An antibody Fv against the Streptococcus pneumoniae UPF0473 protein SP70585_0254

The surface covered by the antibody ran across the β-strands of the UPF0473 protein SP70585_0254 and onto its C-terminal helix, with acidic loop segments on either side. In the starting design, the heavy-chain loop CDR-H2 formed backbone hydrogen bonds with one strand and rested against the helix, while CDR-H3 and the light-chain loop CDR-L3 met the target's C-terminus.

Target sequence: MSHDHNHDHEERELITLVDEQGNETLFEILLTIDGKEEFGKNYVLLVPVNAEEDEDGQVEIQAYSFIENEDGTEGELQPIPEDSEDEWNMIEEVFNSFMEE

Starting design: VH: QVQLQQSGPRLVRPSQTLSLTCAISGDSVTNSGVSWSWIRQSPSRGLEWLGRTLYIVAWINDYAVSVKSRITVNPDTSRNQFTLQLNSVTPEDTALYYCARLPRRSHRDLGNVFDYWGQGTLVTVSS VL: QSALTQPASVSGSPGQSITISCTGTSSNDLSKSYVNWYQQHPDKAPKVLLYEDSKRPSGVSSRFSGSKSGNTASLTISGLQAEDQADYHCSSLGRNRKWVFGGGTKLTVL

Predicted starting complex, target first:
């Protein structure tokens, strides 16, 4: 992801997530999805900062939901239930279409 | 065929919110084959992409990092338009603002190029 | 600083050929993305001149051509005419998938 040190500022939108064991992982925000009308919440797609593309050019991403606070700021990120097929299908379609750009 | 018509105030005071509207004719804001962007131009920075909204089974917001904390781009399907809100403006936000259409790259059309632009709105941020 | 580097100005005489460069950065490596070019006359919005490095939309003269070598894209205008006097902008999708533009080049036809 990062290039050679010598000349460019790469502006990155970064977030740190902490797992249940206390391990911290740094992510870059890839995009956000406005799901308020269909699902009552928003979504963010994340890529680990240290993620490297595999030989097929693929990078594993993570998705979380959130609800905007009353002041318009982003609320806490919440996991998306693994069995929420409608949400995951939507996220996959968005991600695949977006990456084809 | 496609036309983008901009409207909104041209003078905004520092710390307030800059709001602009882009009305679409000849296309739909829900057209999943394109996305809808705001781009500004100033002598010191040239053209600067600010962000976009697009519909792919859901609405997606995609903003430049430099303005992400202050920007909102909202579609309005009932009026076939989209808006820019830029909060907490400073004189450095003084610029000529454009709305623009971006067809998605996966088409045989002119993909990933801003093919239709609004007429431009010069917004001055000054006390 | 703009994300892509263009010369601030270029000049030429009618009938000459001129070239405008656009050089990327590590976060905006042009060898890994397509470059688009826009022409902008005074008091007008930009319009598409070239896309996907070198393709011309319908209605754009074949006097305009594009090329790319490594991290540098080039717009060449042959048979320079007075109406070519305008600003020219390059643009690309950066590594973070955000659109970026060059600083723009003012072409003066003398």
């Amino acid at each position: 992801m990062s290039h050679d040190h010598n000349h460019d500022h790469e502006e990155r939108e970064l977030i740190t997530l902490v797992d249940e064991q206390g391990n911290e992982t740094l992510f870059e925000i890839l995009l956000t999805i406005d799901g308020k009308e269909e699902f009552g919440k928003n979504y963010v797609l994340l890529v680990p900062v240290n993620a490297e593309e595999d030989e097929d050019g693929q990078v594993e991403i993570q998705a979380y939901s959130f609800i905007e606070n009353e002041d318009g700021t982003e609320g806490e990120l919440q996991p998306i239930p693994e069995d929420s097929e409608d949400e995951w299908n939507m996220i996959e379609e968005v991600f695949n279409s977006f990456m084809e750009e | 065929q496609v036309q983008l018509q901009q409207s909104g105030p041209r003078l905004v005071r520092p710390s307030q919110t800059l709001s602009l509207t882009c009305a679409i004719s000849g296309d739909s804001v829900t057209n999943s084959g394109v996305s809808w962007s705001w781009i500004r131009q100033s002598p010191s920075r040239g053209l600067e992409w600010l962000g976009r909204t697009l519909y792919i089974v859901a609405w997606i917001n995609d903003y430049a990092v430099s303005v992400k904390s202050r920007i909102t781009v909202n579609p309005d399907t009932s009026r076939n338009q989209f808006t820019l809100q830029l909060n907490s403006v400073t004189p450095e936000d003084t610029a000529l603002y454009y709305c623009a259409r971006l067809p998605r790259r996966s088409h045989r059309d002119l993909g990933n190029v801003f093919d239709y632009w609004g007429q431009g709105t010069l917004v001055t941020v000054s006390s | 600083q703009s994300a892509l580097t263009q010369p601030a100005s270029v000049s030429g005489s009618p009938g000459q050929s001129i070239t405008i460069s656009c050089t990327g950065t590590s976060s905006n490596d042009l060898s890994k993305s397509y470059v688009n070019w826009y022409q902008q006359h005074p008091d007008k919005a930009p319009k598409v001149l070239l896309y996907e490095d070198s393709k011309r939309p319908s209605g754009v003269s074949s006097r305009f051509s594009g090329s790319k070598s490594g991290n540098t894209a080039s717009l060449t205008i042959s048979g320079l005419q007075a109406e070519d006097q305008a600003d020219y902008h390059c643009s690309s999708l950066g590594r973070n998938r955000k659109w970026v533009f060059g600083g723009g080049t003012k072409l003066t036809v003398l």

Binding was never measured, and every structure and outcome described here is a computed prediction. Residues are numbered sequentially along each chain, without an antibody numbering scheme. Each variant was made from, and compared with, the best design up to that point, called the parent.

1. The heavy-chain substitution I56V, in CDR-H2, was predicted to impair binding severely. Ile56 had rested against Val94 and Ser97 of the target helix. Valine keeps the branched shape but is one carbon smaller, and with it the antibody could not be placed reliably on the target. Looser packing was a possible cause, but there were no dependable contacts to show it. The parent was kept.

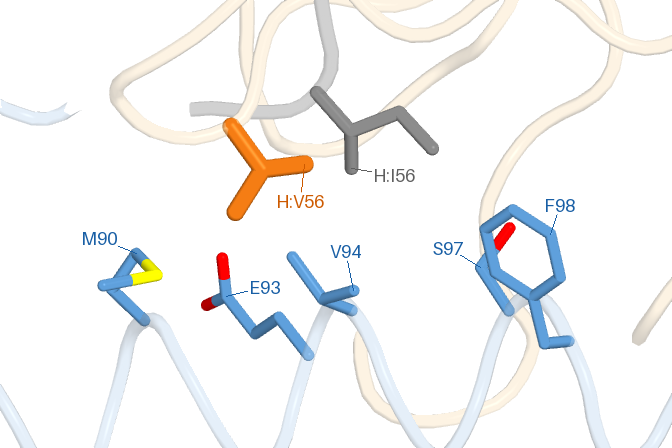
Heavy-chain I56V beside target Met90, Glu93, Val94, Ser97 and Phe98, with the old side chain in gray, the new one in orange and target residues in blue. Each close-up shows one of several predicted models, with close polar atoms joined by dashes; the text follows the consensus of the predictions, so the two can differ.

2. Heavy-chain I56S ranked about level with the parent. Where isoleucine had packed against the helix, serine only grazed target Glu93, Val94 and Ser97, and the antibody shifted. Heavy-chain Arg52 lost its salt bridge to target Glu101, while heavy-chain Lys68 gained one to Glu74 and heavy-chain Arg104 met Phe98. These new contacts may have offset the losses. The substitution was not retained.

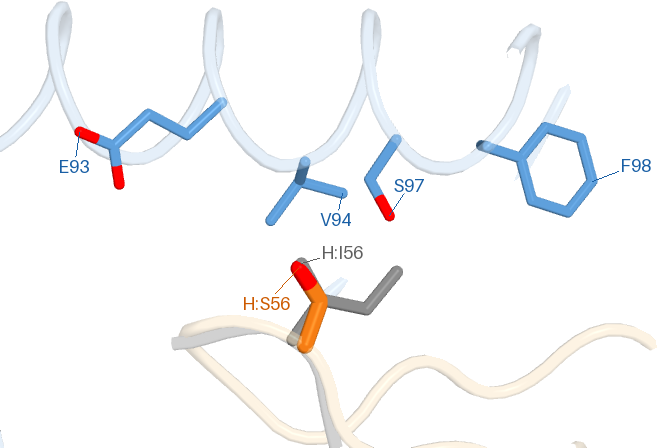
Heavy-chain I56S with target Glu93, Val94, Ser97 and Phe98.

3. Light-chain S26L, in CDR-L1, was predicted to be harmless but no help. Ser26 had made no lasting contact, and leucine merely brushed target Glu10, an acidic loop residue that offers little surface for burying a nonpolar group. Contacts gained and lost by the heavy chain appeared to balance, and serine stayed.

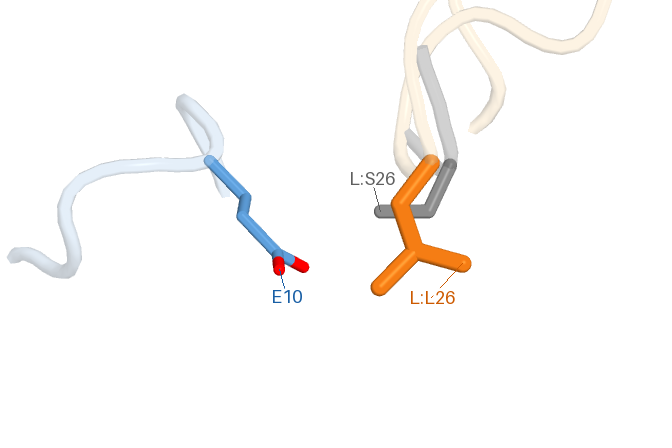
Light-chain S26L near target Glu10, with the parent superimposed on the variant's pose.

4. The heavy-chain variant W59K scored below the parent and was set aside. Trp59, in CDR-H2, had been hydrogen-bonded to target Asp34, backbone to backbone; with lysine, the arrangement of the complex became uncertain. Lysine can make the same backbone bond, so that contact alone did not explain the result. The indole ring may have helped to hold the loop in shape.

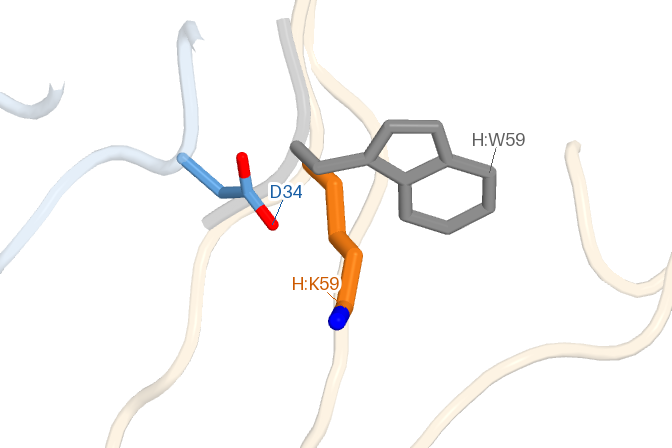
Heavy-chain W59K next to target Asp34.

5. Heavy-chain I56A ranked far lower than the parent. Alanine removed most of the side chain that had touched target Val94 and Ser97, and no reliable binding geometry emerged. Size alone could not account for this position, since valine and alanine were both damaging while the small, polar serine was tolerated in a shifted pose. Isoleucine remained.

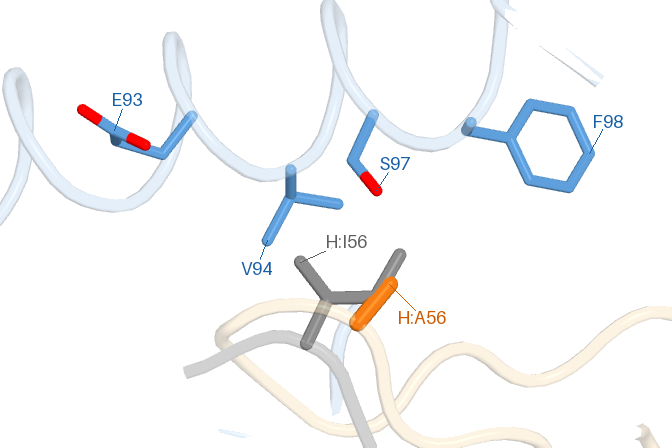
Heavy-chain I56A facing target Glu93, Val94, Ser97 and Phe98.

6. With heavy-chain R104Y, in CDR-H3, the ranking hardly changed. Arg104 had formed a hydrogen bond with target Ser97 and a salt bridge with Glu101. Tyrosine lay against both residues without either polar interaction. As the antibody moved, however, heavy-chain Arg105 took up a hydrogen bond to Ser97 and a salt bridge to Glu93, and heavy-chain Arg45 paired with target Asp8, plausibly making up the difference. The parent was unchanged.

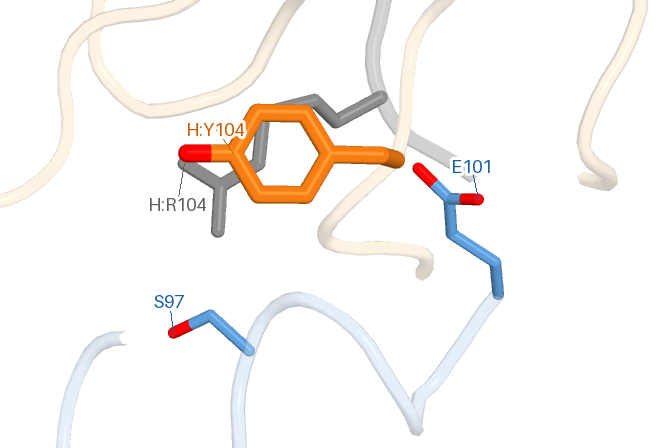
Heavy-chain R104Y with target Ser97 and Glu101.

7. Light-chain N96L, in CDR-L3, was predicted to improve binding greatly. Asn96 had only skimmed target Glu11 and Glu28, whereas leucine settled against Glu28 and Val47 on the strands. A nonpolar side chain can cover valine and the methylene groups of glutamate without the cost of stripping water from an amide, which probably favored it here. Although heavy-chain Ala58 lost touch with target Met90, this variant became the parent.

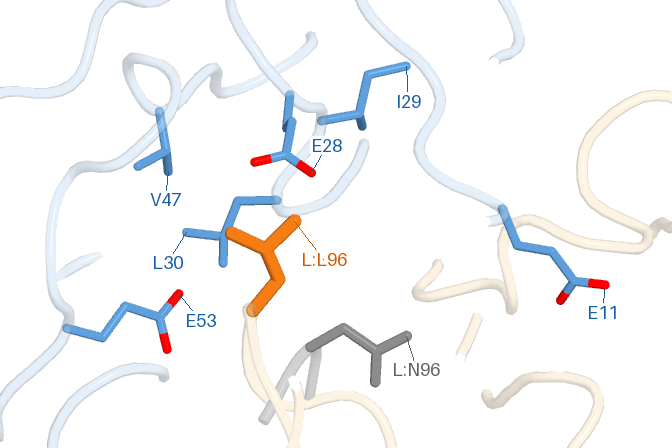
Light-chain N96L among target Glu11, Glu28, Ile29, Leu30, Val47 and Glu53.

8. Heavy-chain V57I scored about the same as its new parent. Val57, in CDR-H2, had touched target Glu93, and the longer isoleucine also reached Met90 and Val94. Light-chain Gln1 gained a backbone hydrogen bond to target His7 as well. Why the wider contact brought no predicted benefit was unclear, and valine was kept.

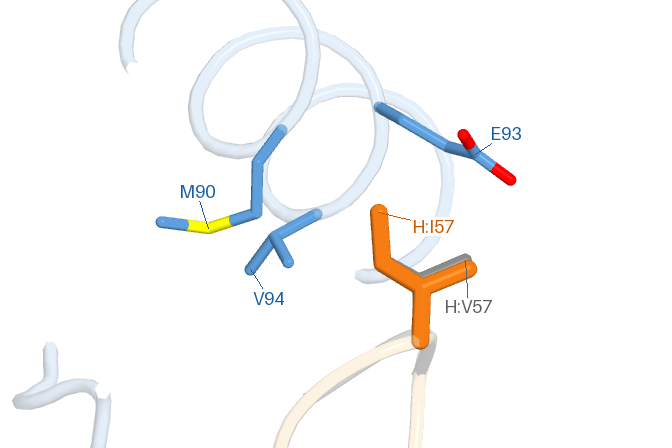
Heavy-chain V57I alongside target Met90, Glu93 and Val94.

9. Light-chain L93R, in CDR-L3, ranked slightly higher than the parent. Leu93 had no persistent partner on the target, but arginine formed a salt bridge with the terminal Glu101. That residue was already served by heavy-chain arginines, which may explain the small size of the gain. Heavy-chain Ile56 and Val65 also lost contact with target Phe98 and Glu11, respectively. The substitution was carried forward with N96L.

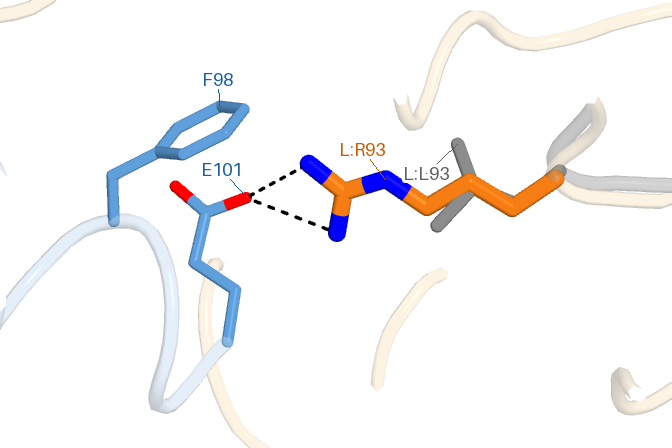
Light-chain L93R near target Phe98 and Glu101.

10. Heavy-chain R104H was predicted to be harmful. Arg104 had hydrogen-bonded to both the side chain and backbone of target Ser97 and paired with the charge of Glu101. Histidine, shorter and mostly neutral, retained only packing and a hydrogen bond at Glu101. Heavy-chain Arg105 and Lys68 also lost salt bridges to target Glu100 and Glu74. Unlike the tyrosine variant, this one gained no replacement ion pairs, a possible reason for the difference. Arginine stayed.

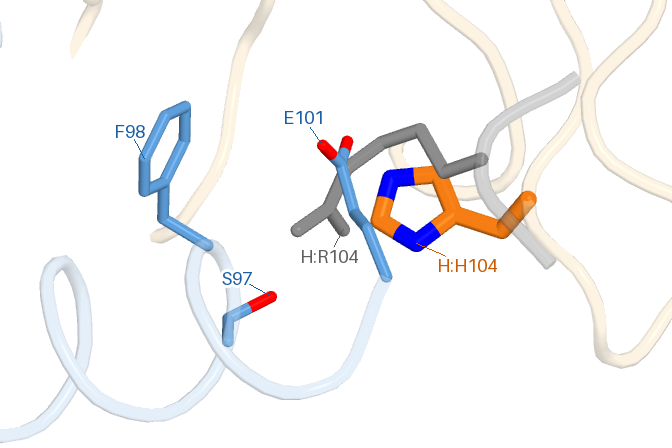
Heavy-chain R104H beside target Ser97, Phe98 and Glu101.

11. Light-chain L96K scored far below the parent. Leucine's packing on target Glu28 gave way to a salt bridge with Glu13 and a hydrogen bond to the backbone of Ile29. Meanwhile, heavy-chain Ile60, Val65 and Lys68 lost their respective contacts with target Leu31, Arg12 and Ile29. The new polar interactions apparently could not repay the lost packing and the cost of partly burying a charge, even on an acidic target. Leucine was retained.

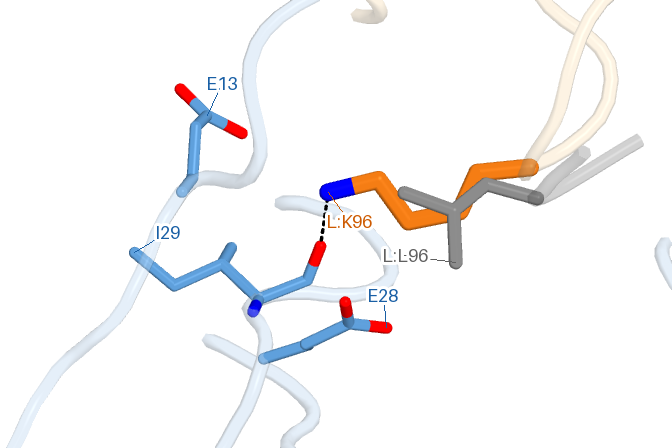
Light-chain L96K with target Glu13, Glu28 and Ile29.

12. Light-chain R95E, a charge reversal in CDR-L3, ranked worse than the parent and was dropped. Arg95 had formed a salt bridge with target Glu28 while lying against the like-charged Arg12. Glutamate lost the bridge and made only glancing contact with Arg12 instead of pairing with it. A carboxylate was probably unwelcome so near Glu28 and the other acidic residues of this region.

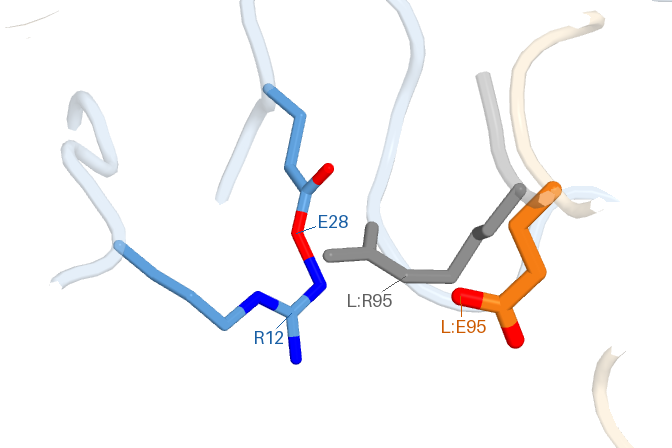
Light-chain R95E near target Arg12 and Glu28.

13. Heavy-chain D109G, in CDR-H3, left predicted binding essentially unchanged. Neither aspartate nor glycine engaged the target steadily, and only minor contacts changed elsewhere. Removing a negative charge outside the contact surface thus seemed to offer nothing, despite the target's overall acidity. The substitution was not adopted.

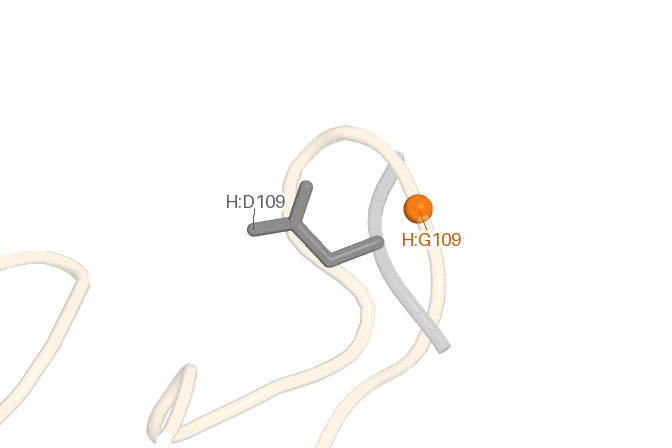
Heavy-chain D109G, with no target residue close enough to be shown.

14. Heavy-chain A58I, in CDR-H2, was predicted to be helpful. Ala58 had reached only target Met90. Isoleucine kept that contact and extended to Ile33, Asp34, Gly35, Glu38 and Phe39, where the end of the strand meets the helices. The larger branched side chain appeared to fill a partly hydrophobic recess that alanine had left open. This variant became the parent.

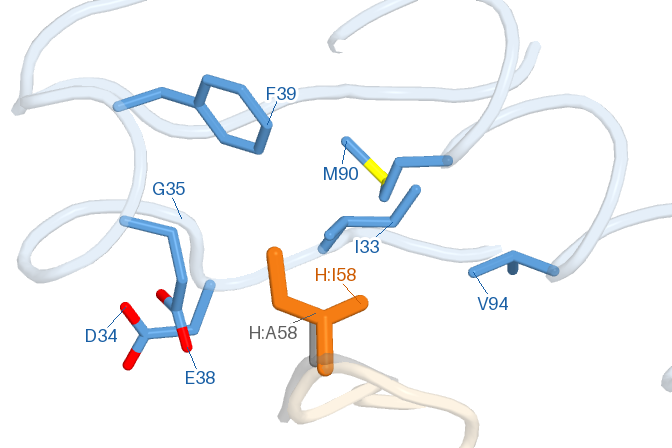
Heavy-chain A58I among target Ile33, Asp34, Gly35, Glu38, Phe39, Met90 and Val94.

15. Light-chain L96N, a return to the starting residue, ranked lower than the parent. Asparagine exchanged leucine's packing on target Glu28 for a hydrogen bond to the backbone of Glu11, and the adjacent light-chain Arg95 lost its salt bridge to Glu28. Together with the lysine result, this suggested that nonpolar packing mattered more here than added polar bonds. Leucine was kept.

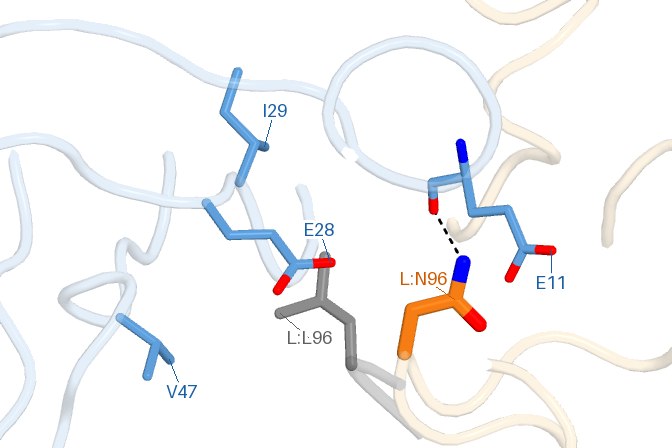
Light-chain L96N beside target Glu11, Glu28, Ile29 and Val47.

16. Light-chain R95Q scored on a par with the parent. Arg95 had formed salt bridges with target Glu10 and Glu28, close to Arg12, whereas glutamine made no sustained contact. Relief of the repulsion from Arg12, along with new heavy-chain contacts at target Leu31 and Glu13, may have balanced the loss. The earlier penalty for glutamate therefore seemed to owe more to its negative charge than to the missing bridge. The parent stood.

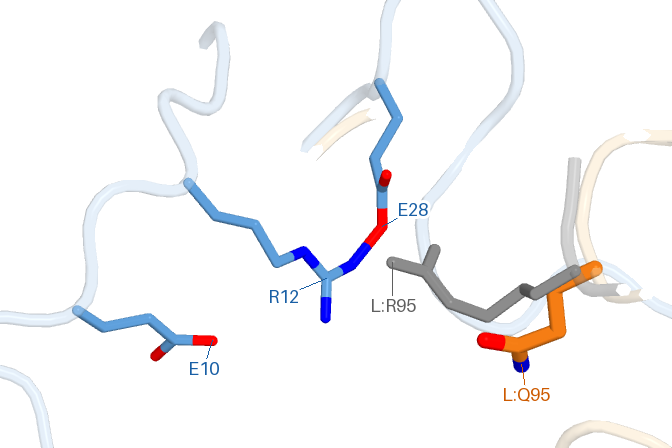
Light-chain R95Q with target Glu10, Arg12 and Glu28.

The best design overall was variant 14, which combined light-chain N96L and L93R with heavy-chain A58I. It ranked far higher than the starting design, and its interface was predicted with confidence.

Final design: VH: QVQLQQSGPRLVRPSQTLSLTCAISGDSVTNSGVSWSWIRQSPSRGLEWLGRTLYIVIWINDYAVSVKSRITVNPDTSRNQFTLQLNSVTPEDTALYYCARLPRRSHRDLGNVFDYWGQGTLVTVSS VL: QSALTQPASVSGSPGQSITISCTGTSSNDLSKSYVNWYQQHPDKAPKVLLYEDSKRPSGVSSRFSGSKSGNTASLTISGLQAEDQADYHCSSRGRLRKWVFGGGTKLTVL

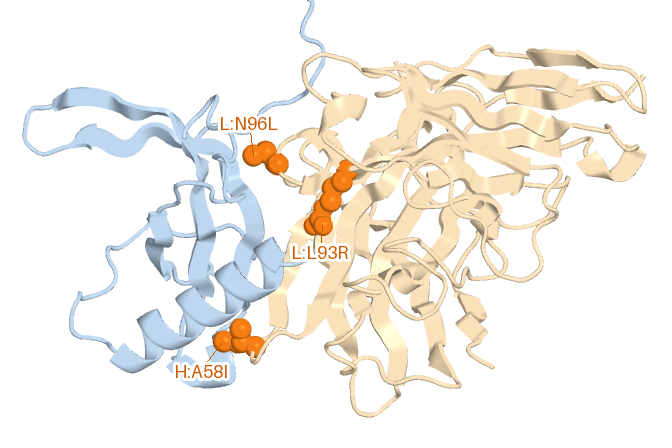
The whole final complex, with the target in pale blue, the antibody in pale orange and the side chains that differ from the start as orange spheres.

Against this target, the predictions favored a CDR-H2 loop that paired with the strand through its backbone, heavy-chain Trp59 and Asn61 meeting target Asp34 and Thr32, and that presented large aliphatic side chains to the strand and helices. Heavy-chain Ile56 and Ile60 covered target Val94, and heavy-chain Ile58 occupied the recess beside Ile33, Phe39 and Met90. At light-chain position 96, facing target Glu28, the preference was for leucine over a polar or charged residue. The acidic C-terminus was best met by arginines: heavy-chain Arg52 and Arg104 and light-chain Arg93 at target Glu101, heavy-chain Arg105 at Glu100, and light-chain Arg97 against Phe98 and Met99.

The predictions argued against valine or alanine at heavy-chain position 56, lysine at 59 and histidine at 104, and against lysine or asparagine at light-chain position 96 and glutamate at 95, where glutamine was tolerated. Substitutions that left a residue at or beyond the rim of the interface made little difference. Acidic as the target was, an added salt bridge helped only slightly at best, and the clearest predicted gains came from nonpolar side chains at sites that had been loosely packed.